Substitutions in a minibinder against Regulator of RpoS

The target is Regulator of RpoS, from Archaea.

Target sequence: MAVKTTILIVDDDEEVLSSVKGGMESYDRGYAVDCVKNASECLKYVMQKKPNLILLDIALPDMDGFALRAKLKMTEASDVPVIYVTAKYDYEMTKKMGMLTADDFMAKPINIPELLLRVQKIMVWSCYRRTKKPRRN

Starting binder sequence: METRAELRAELRRLMRERVRELARLEARFREARGLPPPGPPPPTDEEVDENPAAAAAAILPGDPGADEDEIIRELRRLKREELRR

Predicted starting complex, target first:
């Protein structure tokens, strides 16, 4: 069995981790969902493995998610797309962040069908945005 | 009974439609949140037609590295199952 698209979830809430991992993997797609609980673990993760997408909680215990994104920009994961996850009450910060970084966002609780749509879009667009040249045959 | 060429043409049409649908749905979600759509533009119809299997592999269940032949076999299988209903 081939593991295809790797999603890294960064959230200290175990219910969120379990819900998103279970929901994405139950759609019988080639997703591999890895979970880390804080920013330090995320930074260690990307030193070892580059995910295809990061789902990133803003309210992490050791630093906020925007600060983590800035640190990720200095790593091998700088070009990995990010979807921020936020409580509804953080709308103003999320709006500003989406305008500044072109990263996407979702409100908690996470709607799994919407997340899957966002992931599908990102994966499709990336197929045509890589530096690979089209075949000429 | 569909030929390989007909299935390939159908795959191109389906992937053009799915790419357009993904773009429209994202625009609706961004509008609902009061945000402009600042992301990269969608691939063009020409880009999709040049390699429709890439989009299909990213969307369909299974191996995202599947080549065009694998995608067309799966499309033929799904259409056969649809006819049995």
């Amino acid at each position: 069995m081939a593991v295809k698209t790797t999603i890294l979830i960064v959230d200290d809430d175990e219910e969120v981790l379990s819900s998103v991992k279970g929901g994405m993997e139950s759609y019988d797609r080639g997703y591999a969902v890895d979970c880390v609980k804080n920013a330090s673990e995320c930074l260690k993760y990307v030193m070892q493995k580059k995910p295809n997408l990061i789902l990133l909680d803003i309210a992490l215990p050791d630093m906020d998610g925007f600060a983590l994104r800035a640190k990720l920009k200095m790593t091998e994961a700088s070009d990995v797309p990010v979807i921020y996850v936020t409580a509804k009450y953080d709308y103003e910060m999320t709006k500003k962040m989406g305008m500044l970084t072109a990263d996407d966002f979702m409100a908690k609780p996470i709607n799994i069908p919407e997340l899957l749509l966002r992931v599908q879009k990102i994966m499709v667009w990336s197929c045509y945005r890589r530096t690979k040249k089209p075949r000429r045959n | 009974m569909e030929t390989r060429a007909e299935l390939r043409a159908e795959l191109r049409r389906l992937m053009r439609e799915r790419v357009r649908e993904l773009a429209r749905l994202e625009a609706r979600f961004r509008e609902a949140r009061g945000l402009p759509p600042p992301g990269p533009p969608p691939p063009t119809d020409e880009e999709v037609d040049e390699n429709p299997a890439a989009a299909a592999a990213a969307i369909l269940p299974g191996d995202p590295g599947a080549d065009e032949d694998e995608i067309i076999r799966e499309l033929r299988r799904l259409k056969r199952e649809e006819l049995r209903r």

Every structure and effect described here comes from prediction, and no binding has been measured.

The first variant changes the binder's phenylalanine 29 to isoleucine, proline 40 to arginine, valine 48 to isoleucine and alanine 55 to valine. Phe29 rests on target Glu114 and Leu117, and Pro40 on target Trp125 and Arg129. Ala55 lies against target Tyr128, which Val48 grazes. Predicted binding is greatly reduced. No reliable complex emerges, and the cause could be any of the four. The starting design remains the running best.

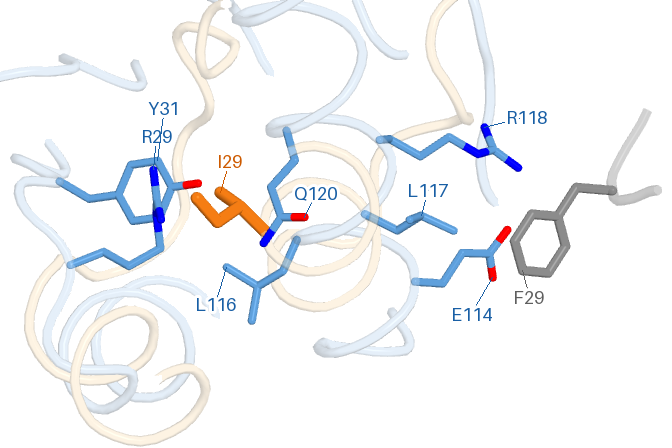
Phenylalanine 29 to isoleucine near target Glu114 and Leu117, with the old side chain gray, the new one orange and target residues blue. Throughout, dashed lines are the polar contacts of just the one model drawn; the text goes by what most predictions agree on, which may be fewer bonds.

The next variant changes phenylalanine 29 to methionine, again replacing the helix 1 ring that covers target Glu114 and Leu117. Predicted binding is essentially unchanged. Methionine keeps only the Glu114 contact, suggesting that the ring is dispensable. The substitution is not kept.

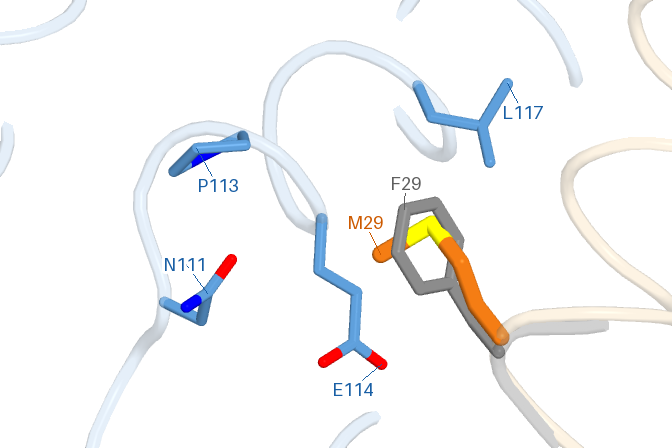
Phenylalanine 29 to methionine, with target Glu114 and Leu117.

Proline 43 to arginine, glutamate 47 to arginine, asparagine 51 to histidine and leucine 60 to methionine come together. The first three residues all meet target Tyr128, Pro43 also touches target Trp125, and Leu60 has no stable partner. The predicted loss is large, with no dependable pose. Disturbing several neighbors of Tyr128 at once may be responsible.

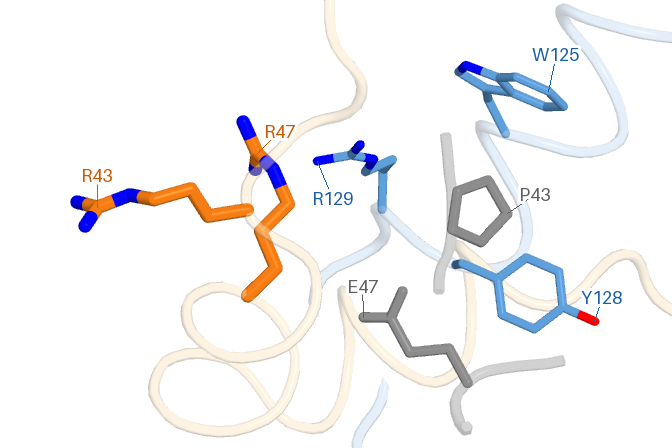
Proline 43 to arginine and glutamate 47 to arginine, with target Trp125, Tyr128 and Arg129.

In helix 1, alanine 23 to tyrosine is paired with arginine 33 to methionine. Ala23 sits against target Trp125, while Arg33 makes no lasting contact. Predicted binding falls sharply and the binder's placement becomes uncertain. A tyrosine ring may not fit where a methyl group meets Trp125, though its effect is not isolated.

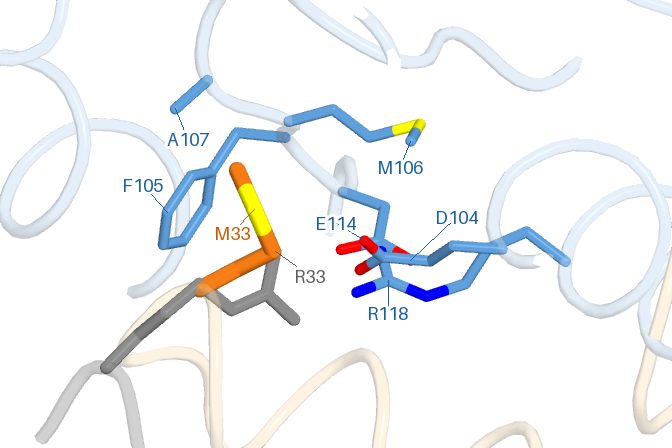
Arginine 33 to methionine, with target Asp104, Glu114 and Arg118.

Leucine 60 to histidine and glycine 62 to tyrosine alter the loop after helix 3. Leu60 has no regular target contact, and Gly62 brushes target Lys4, Asp28 and Gly30. The result is a large predicted loss, without a credible complex. Glycine allows backbone angles that other residues resist, so the loop's shape may have suffered.

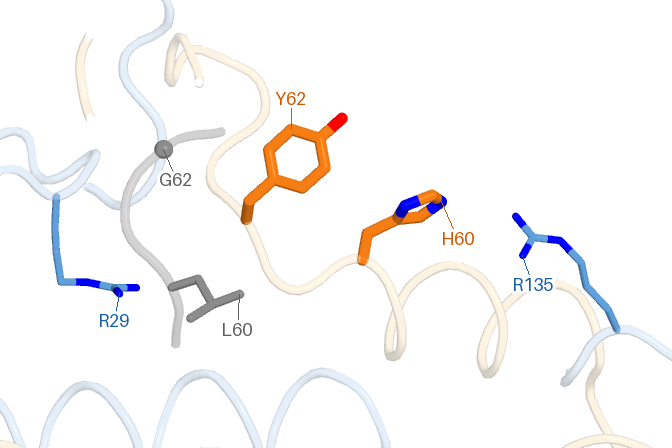
Leucine 60 to histidine and glycine 62 to tyrosine, with target Arg29 and Arg135.

Another variant combines glutamate 26 to isoleucine with leucine 35 to alanine. Glu26 forms a salt bridge with target Lys121, although it also lies near the negative target Asp104. Leu35 just reaches target Phe105. Predicted binding is much reduced, and no trustworthy pose is found. Isoleucine cannot pair with the lysine's charge, which is one plausible cause.

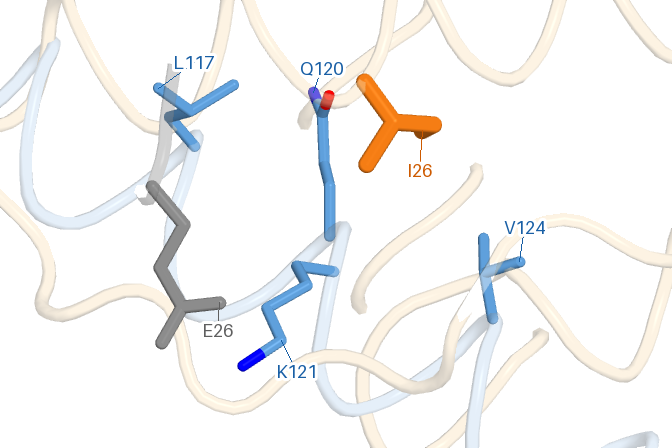
Glutamate 26 to isoleucine, with target Leu117, Gln120 and Lys121.

Arginine 33 to glutamine, leucine 35 to phenylalanine, asparagine 51 to glutamate and proline 64 to leucine are tried as a set. Asn51 shares a backbone hydrogen bond with target Tyr128, Leu35 skims target Phe105, and the others have no consistent contact. A large predicted loss follows, leaving the complex undefined. These sparse contacts do not explain it.

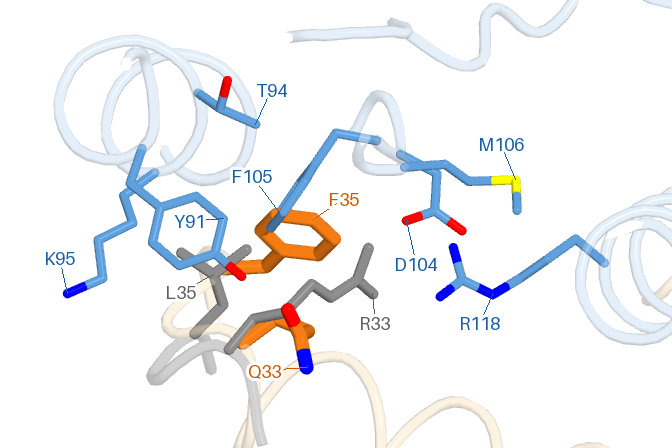
Arginine 33 to glutamine and leucine 35 to phenylalanine, with target Tyr91, Phe105 and Arg118.

Leucine 22 to glutamine and leucine 25 to proline both fall in helix 1. Each leucine touches target Leu117, and Leu22 also meets target Gln120 and Lys121. Predicted binding drops steeply, with no reliable pose. Glutamine puts a polar group on a hydrophobic face and proline interrupts a helix's hydrogen bonds, so either could be the cause.

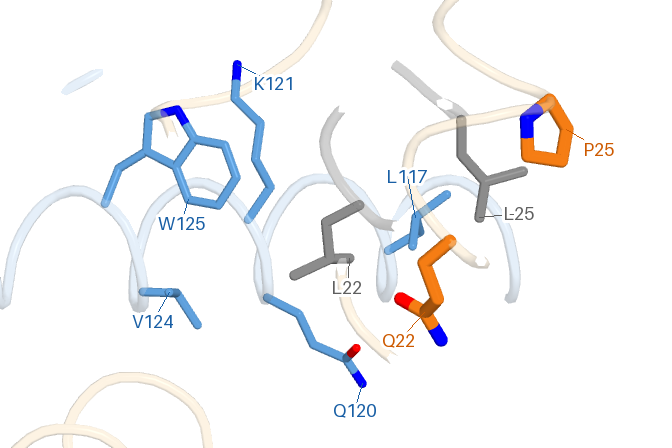
Leucine 22 to glutamine and leucine 25 to proline, with target Leu117, Gln120 and Lys121.

Glutamate 26 to isoleucine returns, now with leucine 35 to phenylalanine, valine 48 to threonine and proline 64 to glutamate. Beyond the salt bridge from Glu26 to target Lys121, these residues offer only glancing contacts with target Phe105 and Tyr128. The predicted loss is again large, and the pose unresolved. Both variants carrying Ile26 have now lost ground, which points to the missing charge without proving it.

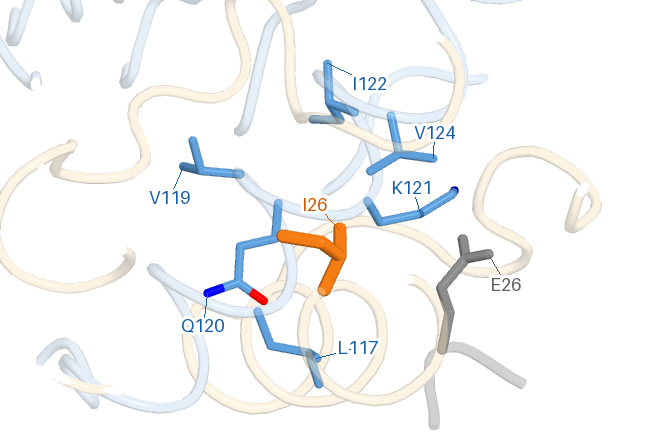
Glutamate 26 to isoleucine, with target Gln120, Lys121 and Val124.

Glutamate 26 to aspartate is combined with proline 40 to tyrosine. Glu26 pairs with target Lys121, while the loop residue Pro40 lies on target Trp125 and Arg129 and shares a backbone hydrogen bond with the tryptophan. Predicted binding is improved. Asp26 forms salt bridges with both target Arg118 and Lys121. Tyr40 keeps the Arg129 contact but leaves Trp125, and binder Leu22 comes away from target Leu117. The shorter acid may sit better between the positive groups, though the gain belongs to the pair. This variant becomes the running best.

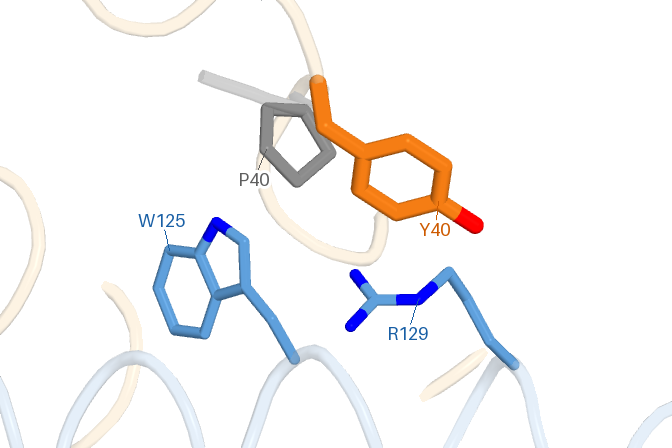
Proline 40 to tyrosine, with target Trp125 and Arg129.

On this background come glycine 39 to threonine and alanine 58 to methionine. Gly39 lightly touches target Gly98, and Ala58, in helix 3, now only grazes target Met123. Predicted binding is greatly reduced, with no convincing complex. Both substitutions enlarge very small residues, so crowding or a strained loop is possible.

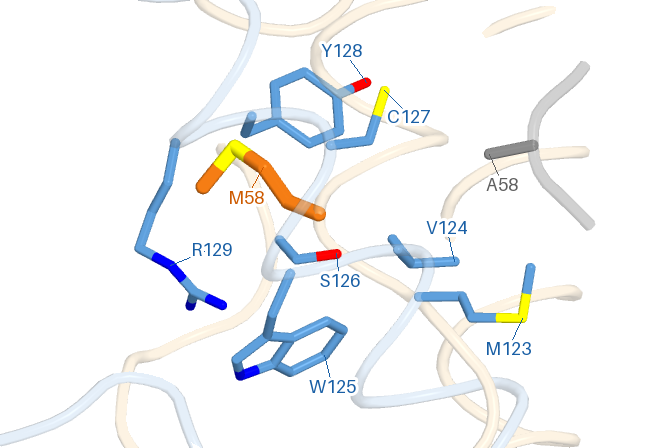
Alanine 58 to methionine, with target Met123, Val124 and Cys127.

Arginine 30 to leucine is tested alone. In the running best, Arg30 forms a salt bridge with target Asp104 but sits near the positive target Arg118 and Lys121. Predicted binding stays about level. The pose shifts, Leu30 brushes target Tyr89, and binder Leu22 regains target Leu117, while binder Arg33 loses a salt bridge to target Glu114. Lost attraction and relieved repulsion may roughly cancel. The running best keeps its arginine.

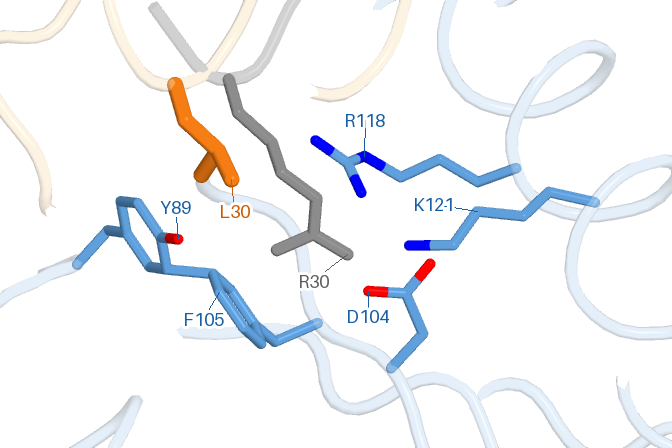
Arginine 30 to leucine, with target Tyr89, Asp104, Arg118 and Lys121.

Tyrosine 40 to arginine accompanies alanine 58 to tryptophan. Tyr40 rests on target Arg129, and Ala58 is at the edge of target Met123. There is a large predicted loss, and no pose can be trusted. Arg40 may be repelled by Arg129, or tryptophan may be too bulky for position 58.

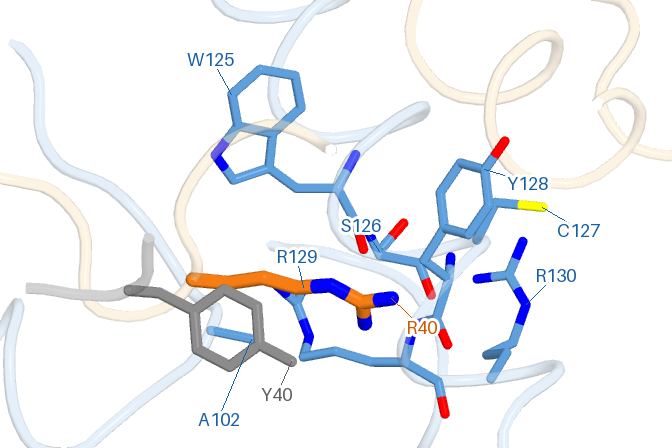
Tyrosine 40 to arginine, with target Ala102, Trp125 and Arg129.

The next set is arginine 18 to phenylalanine, arginine 30 to leucine, proline 36 to arginine and tyrosine 40 to proline. Arg18 hydrogen-bonds to target Gln120 near target Arg29, and Arg30 pairs with target Asp104. Pro36 lies on target Tyr91 and Thr94, and Tyr40 on target Arg129. Predicted binding is far weaker, with the placement uncertain. Leu30 was neutral alone and Pro40 was present at the start, so suspicion falls mainly on positions 18 and 36.

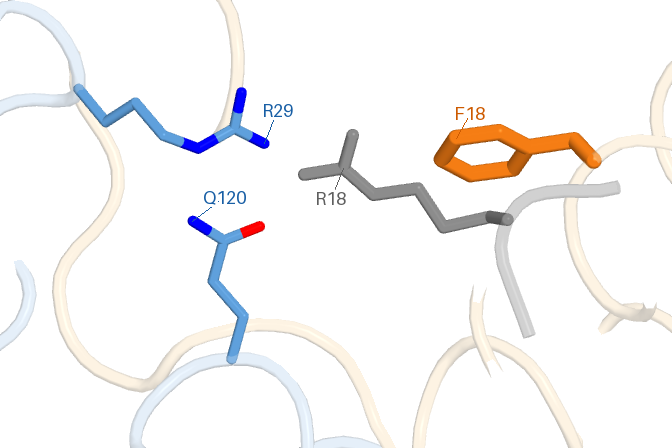
Arginine 18 to phenylalanine, with target Arg29 and Gln120.

Arginine 18 to glutamate comes with proline 38 to lysine, tyrosine 40 to phenylalanine and alanine 58 to arginine. The old residues contact target Gln120, Lys121, Arg129 and Met123 respectively, Pro38 and Ala58 only faintly. The predicted loss is large, with no reliable complex. Glutamate might have attracted target Arg29, but it cannot donate a hydrogen bond as arginine does. Position 58 is also enlarged again, so the cause remains open.

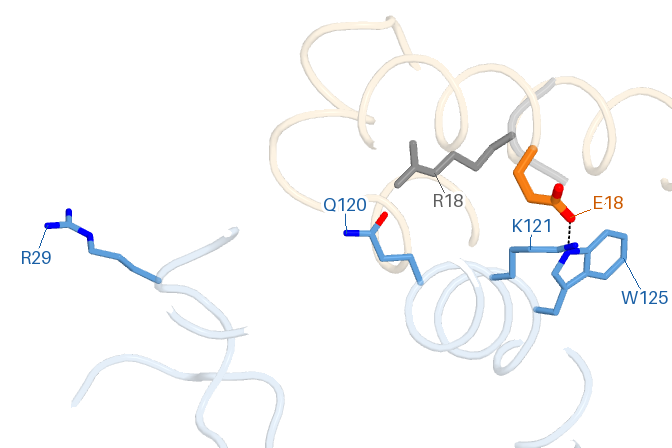
Arginine 18 to glutamate, with target Arg29 and Gln120.

Phenylalanine 29 to lysine, glycine 34 to tyrosine, glutamate 47 to isoleucine and alanine 55 to isoleucine span the interface. Phe29 covers target Pro113, Glu114 and Leu117, and the Gly34 backbone hydrogen-bonds to target Tyr91. Glu47 pairs with target Lys132, and Ala55 meets target Tyr128. Predicted binding is sharply reduced, and the pose is undefined. As in the first variant, a branched residue at 55 may crowd Tyr128, but the other substitutions could matter as much.

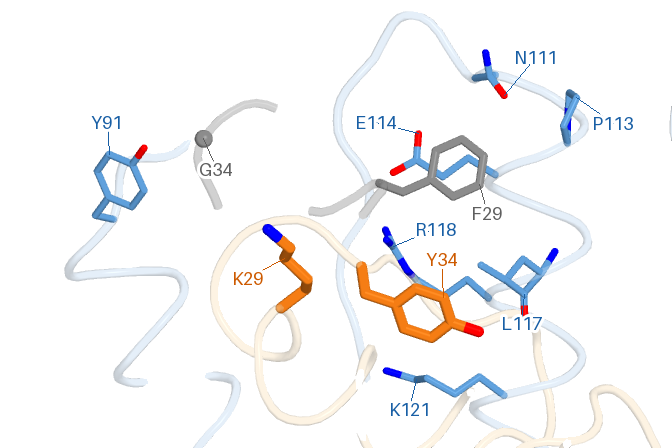
Phenylalanine 29 to lysine and glycine 34 to tyrosine, with target Tyr91, Glu114 and Leu117.

Tyrosine 40 to histidine, on its own, replaces the ring lying against target Arg129. This brings a predicted gain. His40 keeps that contact, reaches target Thr101 and hydrogen-bonds to its backbone. Farther away, binder Pro61 settles on target Gly30 and Tyr31, and binder Pro64 on target Val3. The smaller polar ring probably helps seat the loop in this design, which becomes the running best.

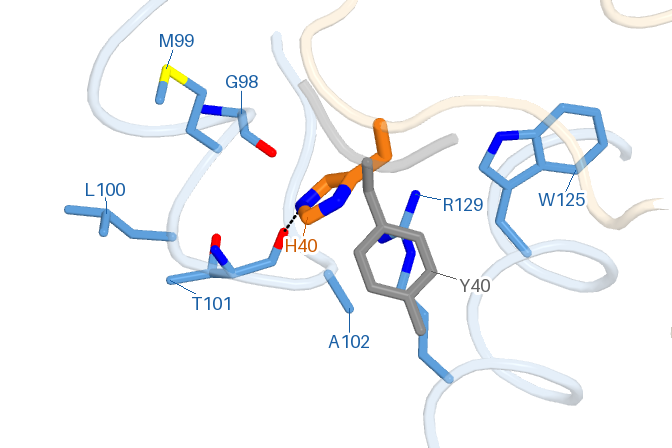
Tyrosine 40 to histidine, with target Thr101, Trp125 and Arg129.

Phenylalanine 29 to valine is paired with glycine 62 to tyrosine. Phe29 still covers target Pro113, Glu114 and Leu117, and Gly62 now has a backbone hydrogen bond with target Thr5. A large predicted loss results, with no dependable pose. Both variants carrying Tyr62 have fared this way, suggesting that the loop needs its glycine, though valine may contribute.

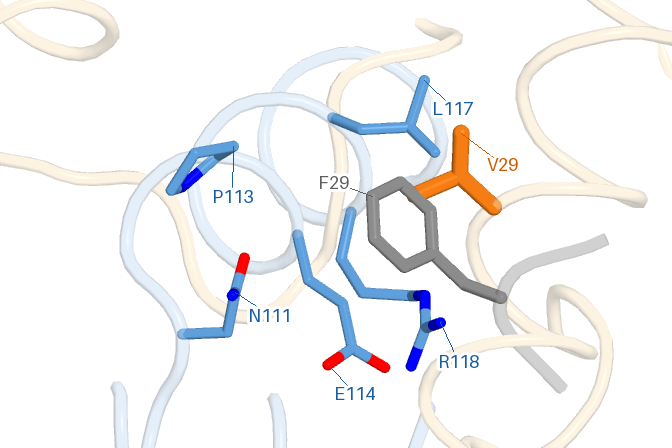
Phenylalanine 29 to valine, with target Pro113, Glu114 and Leu117.

Phenylalanine 29 to isoleucine, arginine 30 to leucine, histidine 40 to tyrosine and aspartate 63 to leucine are then made together. Phe29 lies on target Pro113, Glu114 and Leu117, and Arg30 pairs with target Asp104 beside target Arg118 and Lys121. His40 contacts target Thr101 and Arg129, and Asp63 grazes target Val3. Predicted binding is improved, giving a new running best. The new side chains touch little: Ile29 skims target Glu114, Leu117 and Arg118, Leu30 has no steady partner, Tyr40 moves to target Ala102, and Leu63 brushes target Thr5. Elsewhere, binder Ala55 gains a backbone hydrogen bond with target Tyr128 and binder Pro64 reaches target Lys4 and Asn52, while binder Arg33 loses some contacts. Better overall seating may explain the gain, and no single substitution can claim it. Evidently Ile29 is acceptable in some settings, and the advantage of His40 may depend on its background.

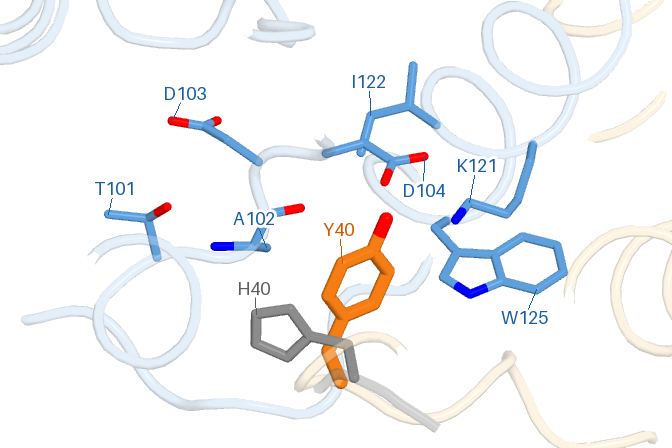
Histidine 40 to tyrosine, with target Thr101, Ala102 and Trp125.

This variant is the best overall, with a confidently modeled interface and a large predicted gain over the start. It carries Asp26, Ile29, Leu30, Tyr40 and Leu63.

Final binder sequence: METRAELRAELRRLMRERVRELARLDARILEARGLPPPGYPPPTDEEVDENPAAAAAAILPGLPGADEDEIIRELRRLKREELRR

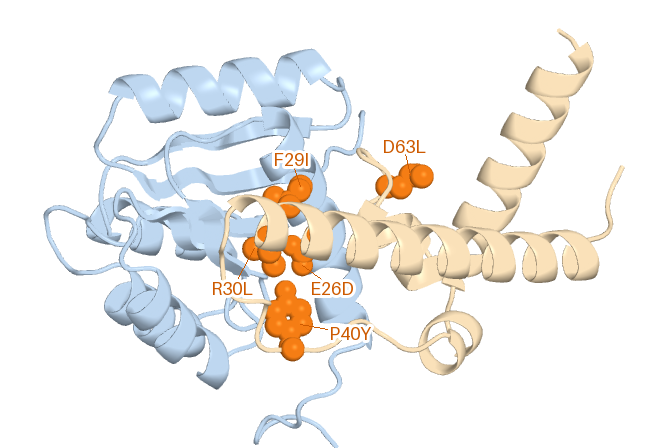
The final complex, with the target pale blue, the binder pale orange and side chains that differ from the start as orange spheres.

The predictions favor a binder that wraps the target helix running from Glu114 to Tyr128 in mostly nonpolar side chains. Binder Val19, Leu22, Ala23, Pro42 and Pro43 surround target Trp125, and binder Leu25 covers target Leu117. Binder Pro43, Glu47, Asn51 and Ala55 meet target Tyr128, while binder Ala58 and Ile59 lie on target Val124. The favored polar contacts are an acid at binder position 26, facing target Arg118 and Lys121, and binder Arg18, hydrogen-bonding to target Gln120. At the edges, binder Leu35 and Pro36 rest on target Tyr91, and binder Pro61, Gly62 and Pro64 fit against the target around Thr5 and Tyr31.

Binder positions 29 and 30 allow some variation, and position 40 does well with tyrosine or histidine, depending on the rest of the design. The predictions argue against enlarging the binder's alanines at 23, 55 and 58, replacing Gly62 or Arg18, removing the charge at 26, or placing arginine at 40 or proline within helix 1. Each of these warnings comes from variants with several substitutions, so each remains an inference.